Mutations in a minibinder against a LAGLIDADG domain-containing protein

The target is an alphaproteobacterial protein, or possibly one domain of it, annotated as containing a LAGLIDADG homing endonuclease domain.

Target sequence: MITDTSRYFGAVFSYIVDRWDGSVAIRKAYEDFAGFYLLNERLPIYIKYSSQRRGPWKFTFHKEHQERQQFLAEVHKECIMIFVCGRDGIVALKHQDFRAVLDENFEAQESVTVRRRHNKMYQIKGRDGVLEKRISRNSLAEALHPMRSRIQVSP

The site combines a helix running through target S6, G10, F13, S14, V17 and D18 with an exposed strand, V24 to K28. The 66-residue binder pairs its first strand with that strand and lays its own helix against the target's.

Starting binder sequence: QRDLDDDDYPFVVITKGPAPPDPDASVTVQVAGYTLRIYPNPRDDDSEDTEETAEEIADMFRAANQ

Folding the sequences together gives this model.
């Protein structure tokens, strides 16, 4: 539903803007594929959400979406995967971690499952692996930290 | 960075709090404590696409913060 998409995407963008030193420029990376954005002309992100209240949260990718994600990661040397897990939190994965759980042999439909036990960090699983590290609830801020103070986009 | 082409538009610059006016922004929206400035393609006068983008992004901030 458009209202749900606005709420979850808005949560992501509010989170980013609140933690950015300066303004943030956003555009769609693809006109015909939802969830892909380019931040400050340098950092692609791909946002998916699940409205489920409790885990595990499952995020499904079609082949053409993985191809577009991979292209952005190749051109920009990064594409941050952002999984909004209901109201529980926001999980961010760097491209390298995403490929550790879904390799580059794209099937027609693949998924990533995010799980969190009470008071624990997130566990990430995909068809092609389980991420060996756990992902904190602060992972989006951590993923953005290297970029925040170095680049200002002021059109 | 590189010269902007048609695929780079429209884009939205978002600032927490107030922001000074910019004559190059065709739409400026104050929502939920953020200032959104929408920049249209200067070679394309499709104001409907720019307004649609402005409403979409403004709705995101409104929905998440209200």
């Amino acid at each position: 539903m458009i209202t749900d998409t606005s709420r979850y995407f808005g949560a992501v963008f509010s989170y980013i803007v609140d933690r950015w030193d300066g303004s943030v420029a956003i555009r769609k990376a693809y006109e015909d594929f939802a969830g892909f954005y380019l931040l400050n002309e340098r950092l692609p992100i791909y946002i998916k959400y699940s409205s489920q209240r409790r885990g595990p949260w499952k995020f499904t990718f079609h082949k053409e979406h993985q191809e577009r994600q991979q292209f952005l990661a190749e051109v920009h040397k990064e594409c941050i995967m952002i999984f909004v897990c209901g109201r529980d939190g926001i999980v961010a994965l760097k491209h390298q971690d995403f490929r550790a759980v879904l390799d580059e042999n794209f099937e027609a439909q693949e998924s990533v499952t995010v799980r969190r036990r009470h008071n624990k960090m997130y566990q990430i699983k995909g068809r092609d692996g389980v991420l060996e590290k756990r992902i904190s609830r602060n992972s989006l801020a951590e993923a953005l930290h290297p970029m925040r103070s170095r680049i200002q986009v002021s059109p | 960075q590189r010269d902007l082409d048609d695929d780079d538009y429209p884009f939205v610059v978002i600032t927490k709090g107030p922001a000074p006016p910019d004559p190059d922004a065709s739409v400026t929206v104050q929502v939920a404590g953020y200032t959104l400035r929408i920049y249209p393609n200067p070679r394309d006068d499709d104001s409907e696409d720019t307004e649609e983008t402005a409403e979409e992004i403004a709705d995101m901030f409104r929905a998440a913060n209200q």

Every structure and effect described here comes from a computational prediction of the interface, and none has been measured. Each mutant is compared with the parent sequence, the best design up to that point.

1. The binder changes from Q to H at position 1 and from D to Y at position 8, and the mutant scores level with the parent sequence. Neither residue at position 1 holds a steady contact. Replacing D8 removes a negative charge near target E41, but the tyrosine only grazes target R27. Neither mutation is kept.

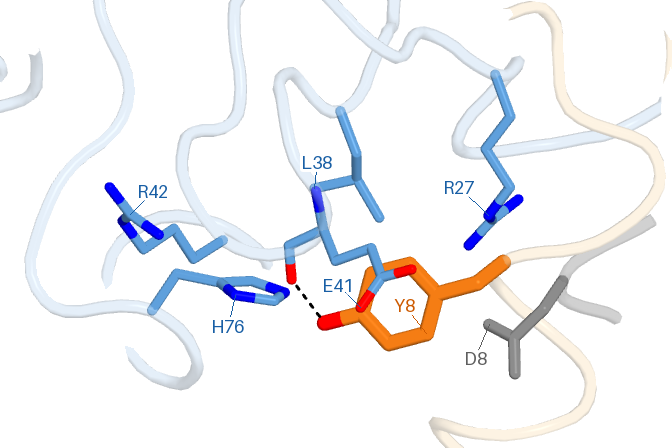
D to Y at position 8 near target R27 and E41, with the old side chain gray, the new one orange and target residues blue. Only one of the repeated predictions is pictured each time, with dashes for its possible hydrogen bonds; the text follows the consensus of the predictions, so the two can differ.

2. With E to S at position 56 and M to Y at position 60, the mutant is a poorer predicted binder. Serine gives up the salt bridge to target K28, and the one between binder R2 and target E41 also disappears. Tyrosine keeps the methionine's contacts with target S6, F9 and F13 and adds a hydrogen bond to Y37. Either mutation could be responsible, and both are discarded.

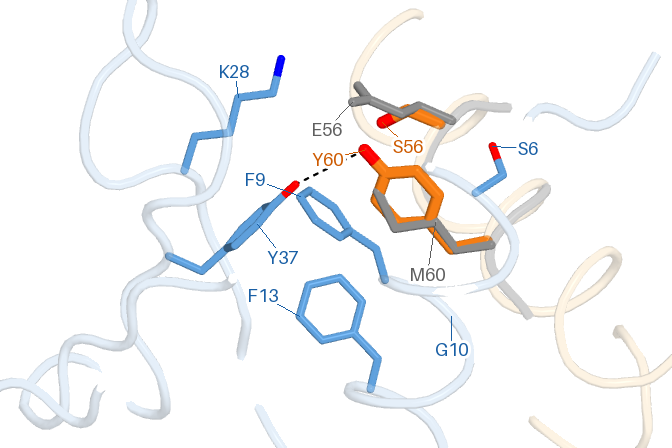
E to S at position 56 and M to Y at position 60, with target F9, F13, K28 and Y37.

3. Y to F at position 34, together with Y to N at position 39, comes out far behind in the prediction. The model cannot place this mutant reliably, so its contacts are unknown. In the parent sequence, Y34 lies against target S14 and V17 and hydrogen-bonds to D18, a bond phenylalanine cannot make. Y39 has no steady target contact, though it might support the binder's fold.

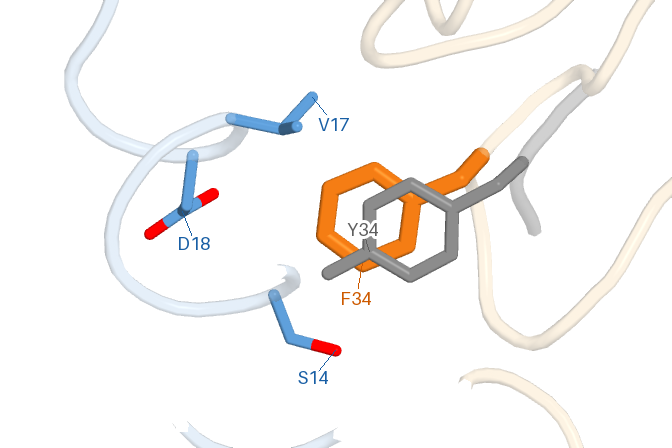
Y to F at position 34, with target S14, V17 and D18.

4. The mutant carrying D to F at position 7 and F to V at position 11 is expected to be a stronger binder. Loop residue 7 trades a backbone hydrogen bond to target R27 for contact with A29 and Y30, while V11, in the first strand, still meets R27. Binder Y9 now reaches target K28 and E31, and target E41 loses both its salt bridge to binder R2 and its repulsive neighbor, binder D8. The credit cannot be divided, and both mutations enter the parent sequence.

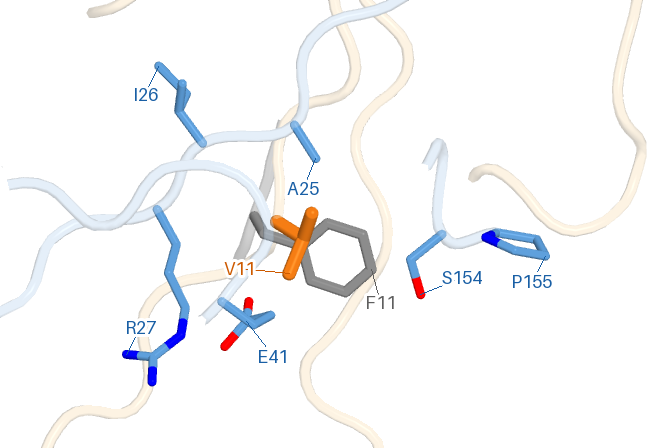
F to V at position 11, with target A25, I26 and R27.

5. F to I at position 61 scores below the parent sequence. The phenylalanine, on the binder's helix, rests against target F13 and S14, whereas isoleucine only brushes these and G10. The salt bridge from binder K16 to target D18 is also lost. A short, branched side chain probably covers this surface less well than a flat ring, and F61 stays.

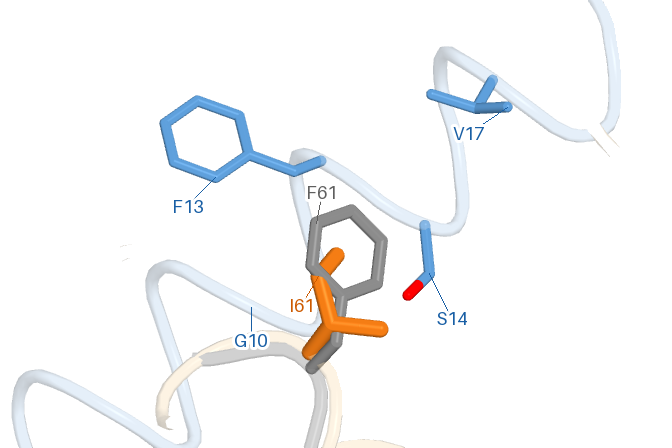
F to I at position 61, with target G10, F13, S14 and V17.

6. I to M at position 57 leaves predicted binding essentially unchanged. This helix residue exchanges a marginal contact with target I26 for a fuller one with F13. The added nonpolar contact brings no evident benefit, and isoleucine is retained.

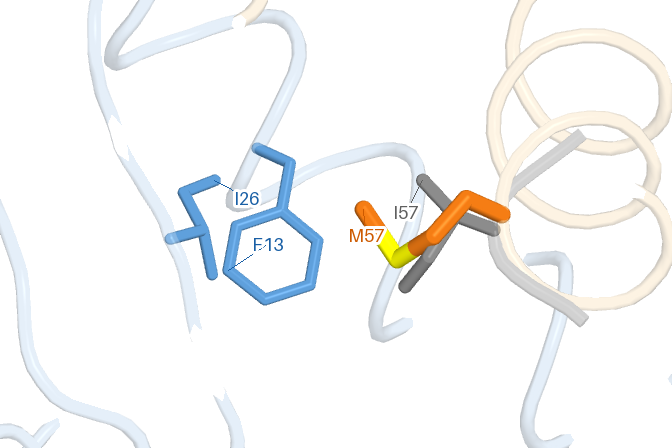
I to M at position 57, with target F13 and I26.

7. After F to S at position 7, the mutant scores about the same as the parent sequence. Contact with target A29 and Y30 gives way to a hydrogen bond to the backbone of K28, and binder D8 approaches the similarly charged target E31. The ring therefore seems unnecessary for the gain in mutant 4, although F7 remains in the parent sequence.

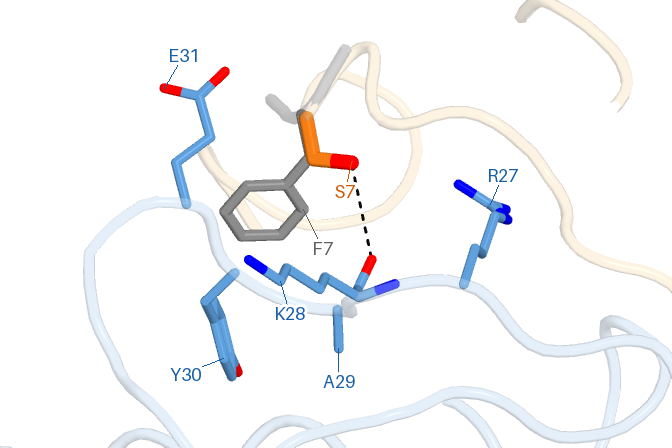
F to S at position 7, with target K28, A29 and Y30.

8. Combining Y to F at position 34 with A to S at position 64 gives a much poorer predicted binder. F34 still lies against target S14 and V17 but has no hydroxyl for D18. S64 stays against target G10 and adds a hydrogen bond to S14. The lost bond to D18 is a plausible cause, but so is a polar group in the close fit between the helices. Neither mutation is carried forward.

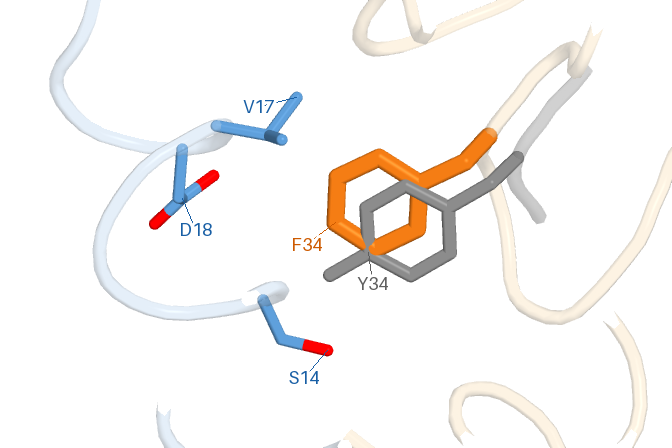
Y to F at position 34, with target S14, V17 and D18.

9. F to W at position 7 comes out neither ahead nor behind in the prediction. The larger ring leaves target A29 and Y30 and settles against R27. Since serine also does about as well, this loop position appears tolerant of very different sizes. The parent sequence is unchanged.

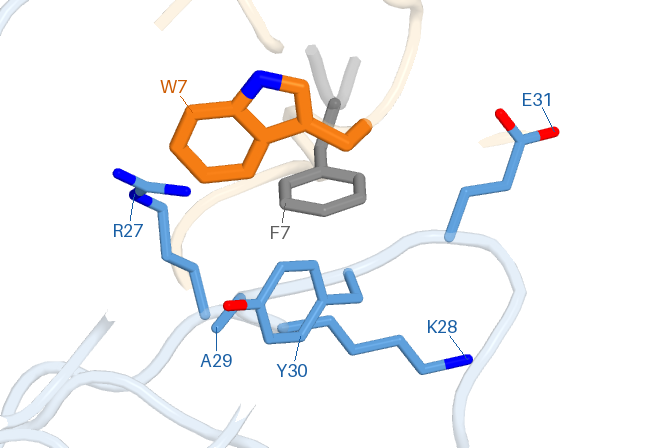
F to W at position 7, with target R27, A29 and Y30.

10. M to Q at position 60 makes the mutant far less likely to bind, by the model. Glutamine reaches the same target residues, S6, F9 and F13, but puts a polar amide against two aromatic rings, which probably suit methionine better. Elsewhere, binder I14 loses contact with target I26, and the salt bridge from binder K16 to target D18 breaks. M60 is kept.

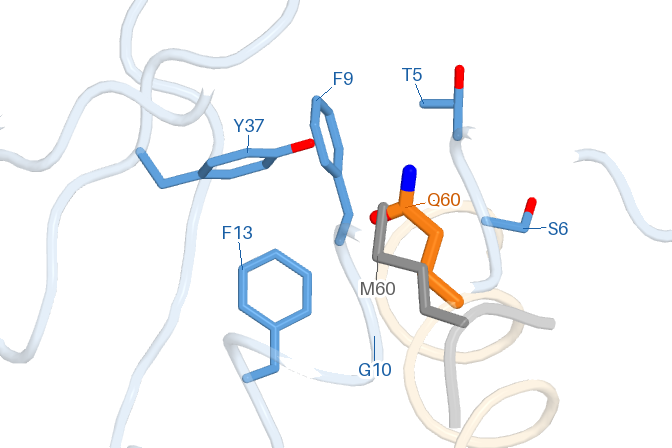
M to Q at position 60, with target S6, F9 and F13.

11. P to D at position 10 and Y to W at position 34 together score far below the parent sequence. Both residues at position 10 only skim target I26 and R27. Tryptophan touches target V17 and D18 but lacks the tyrosine's hydrogen bond and its contact with S14. That loss may explain the result, although removing proline could also loosen the binder's loop. Both mutations are dropped.

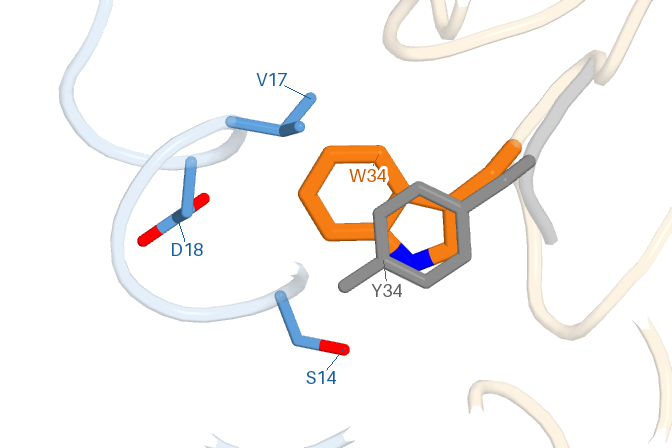
Y to W at position 34, with target S14, V17 and D18.

12. With L to M at position 4 and K to E at position 16, the mutant is expected to be a much weaker binder. Position 4 goes from no steady contact to a light touch on target A29. At position 16, in the first strand, a salt bridge to target D18 becomes a meeting of two negative charges. The charge reversal is the likelier cause, though it is not tested alone. Neither mutation survives.

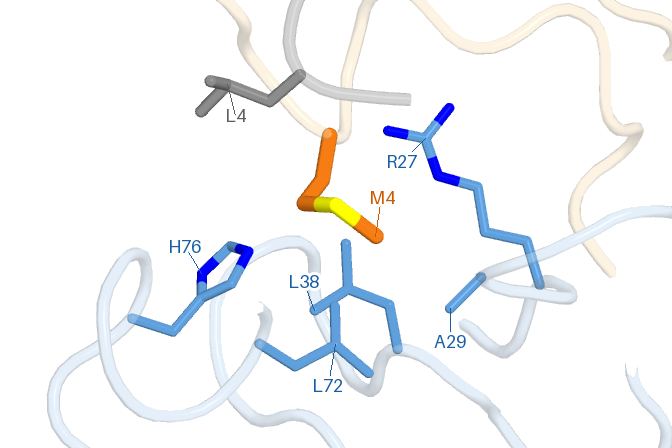
L to M at position 4 near target A29 and L38, with the old binder laid onto the new pose.

13. M to E at position 60 falls far behind in the prediction. Glutamate keeps contact with target S6, F9 and F13 and hydrogen-bonds to Y37, but the binder shifts, and its Y9 loses hold of target K28 and E31. As with glutamine, the inference is that a polar group is costly to bury here. Methionine stays.

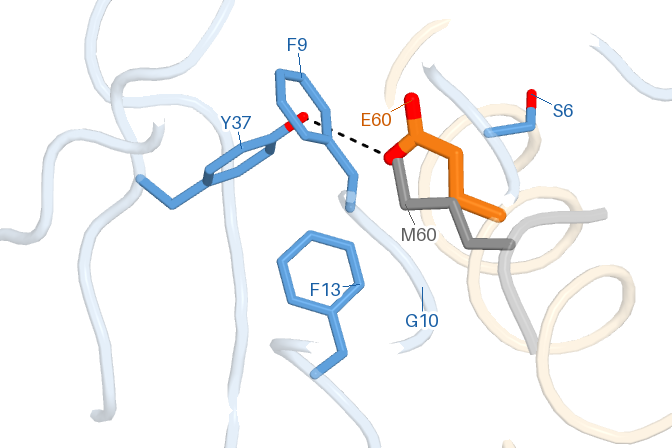
M to E at position 60, with target F9, F13 and Y37.

14. L to Y at position 4 yields a better predicted binder. Where leucine has no steady contact, tyrosine nestles among target A29, Y30, L38, F71 and L72 and hydrogen-bonds to H76. Binder Q1 and D3 also gain contacts, while binder Y9 loses its hydrogen bond to target E31. A ring with a polar tip seems well matched to this largely nonpolar patch bordered by histidine. The mutant becomes the parent sequence.

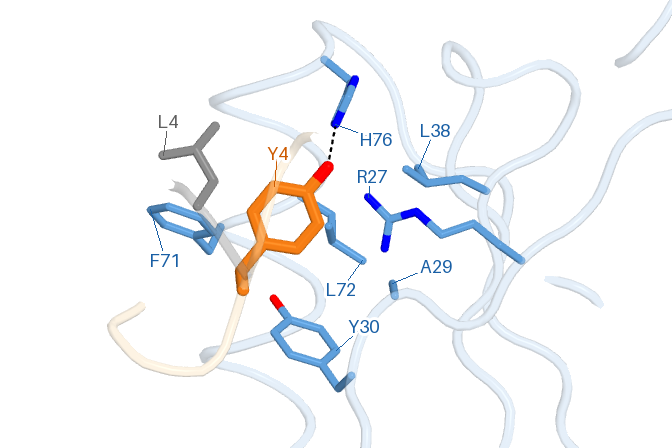
L to Y at position 4 among target Y30, L38, F71, L72 and H76, with the old binder laid onto the new pose.

15. F to I at position 61, now in the parent sequence carrying Y4, is a poorer predicted binder. Isoleucine again makes only glancing contact with target G10, F13 and S14. This time the salt bridge to target D18 is not lost, which points to the missing ring as the common cause. F61 is retained.

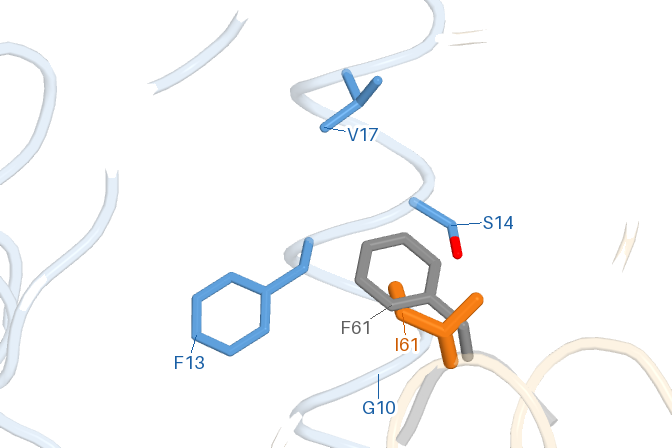
F to I at position 61, with target G10, F13 and S14.

16. The mutant with F to Y at position 7 and Y to H at position 34 is much less likely to bind, by the model. Position 7 is now only lightly engaged with either ring. Histidine hardly reaches target V17 and D18 and loses the hydrogen bond, and the salt bridges from binder K16 and E56 break. Given the earlier tolerance at position 7, H34 is the stronger suspect. Both mutations are set aside.

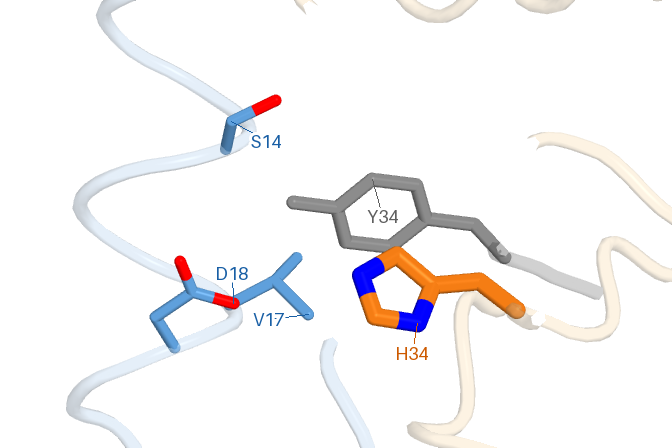
Y to H at position 34, with target S14, V17 and D18.

17. N to H at position 65 scores on a par with the parent sequence. Both side chains hydrogen-bond to target S14 from the end of the binder's helix, so they appear to do the same job. Asparagine remains.

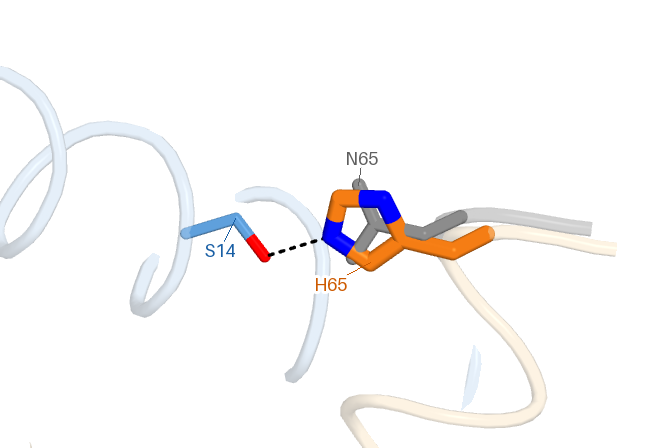
N to H at position 65, with target S14.

18. V to I at position 13, paired with Y to H at position 34, is expected to be a far weaker binder. Isoleucine meets target A25 as valine does. Histidine here keeps a hydrogen bond to target D18 but loses contact with S14 and V17, and binder Q1 and D3 lose contacts too. If position 34 is responsible, the hydrogen bond alone is insufficient. Neither mutation is adopted.

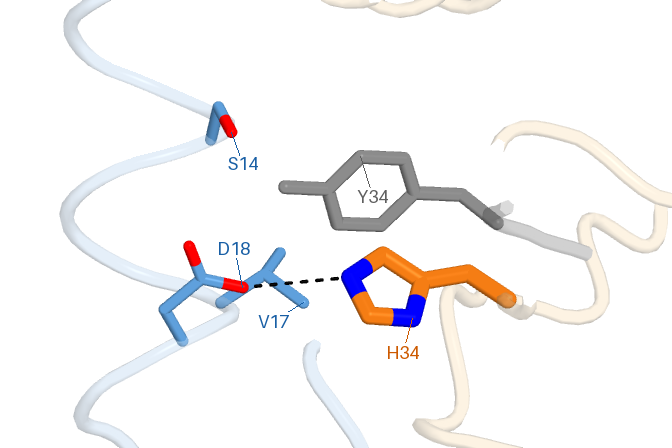
Y to H at position 34, with target S14, V17 and D18.

19. F to M at position 61 scores far below the parent sequence. Methionine still lies against target F13 and S14, and binder Q1 loses target R68, but these contacts do not explain so large a drop. Taken with the isoleucine mutants, the result suggests that a rigid aromatic ring matters beyond simple hydrophobicity. F61 stays.

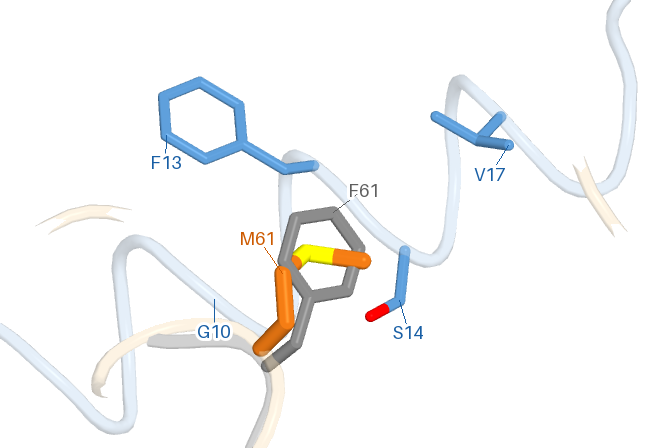
F to M at position 61, with target F13 and S14.

The best design overall is mutant 14, which carries L to Y at position 4, D to F at position 7 and F to V at position 11. It scores above the starting binder, and its interface is predicted with confidence.

Final binder sequence: QRDYDDFDYPVVVITKGPAPPDPDASVTVQVAGYTLRIYPNPRDDDSEDTEETAEEIADMFRAANQ

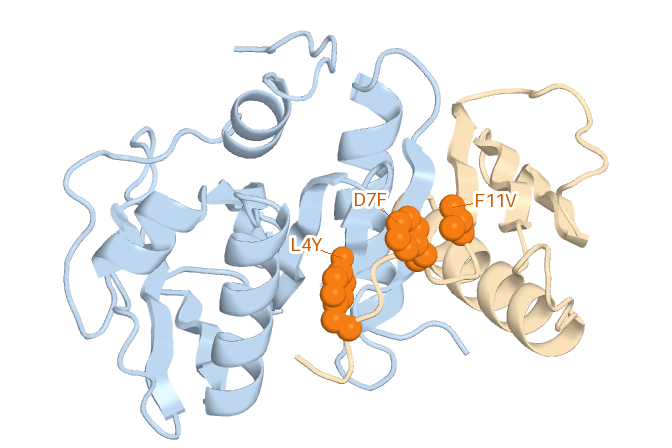
The final complex, with the target pale blue, the binder pale orange and side chains that differ from the start as orange spheres.

The predictions favor a binder that pairs its V12 and I14 with the backbone of target I26 and V24 and covers the neighboring helix with well-fitted side chains. They prefer nonpolar methionine at position 60, against target F9 and F13, and aromatic phenylalanine at position 61, against target F13 and S14. Tyrosine at position 4 extends the interface to the patch around target L38, F71 and H76. Tyrosine also appears best at position 34, where it combines contact with target V17 and a hydrogen bond to D18, although every replacement comes with a second mutation. Paired mutations likewise suggest keeping binder K16 and E56 opposite target D18 and K28. Positions 7, 57 and 65 accept some variation. The changes to avoid, by these predictions, are glutamine or glutamate at position 60, loss of the ring at position 61, and probably any replacement of binder Y34 or a negative charge facing target D18.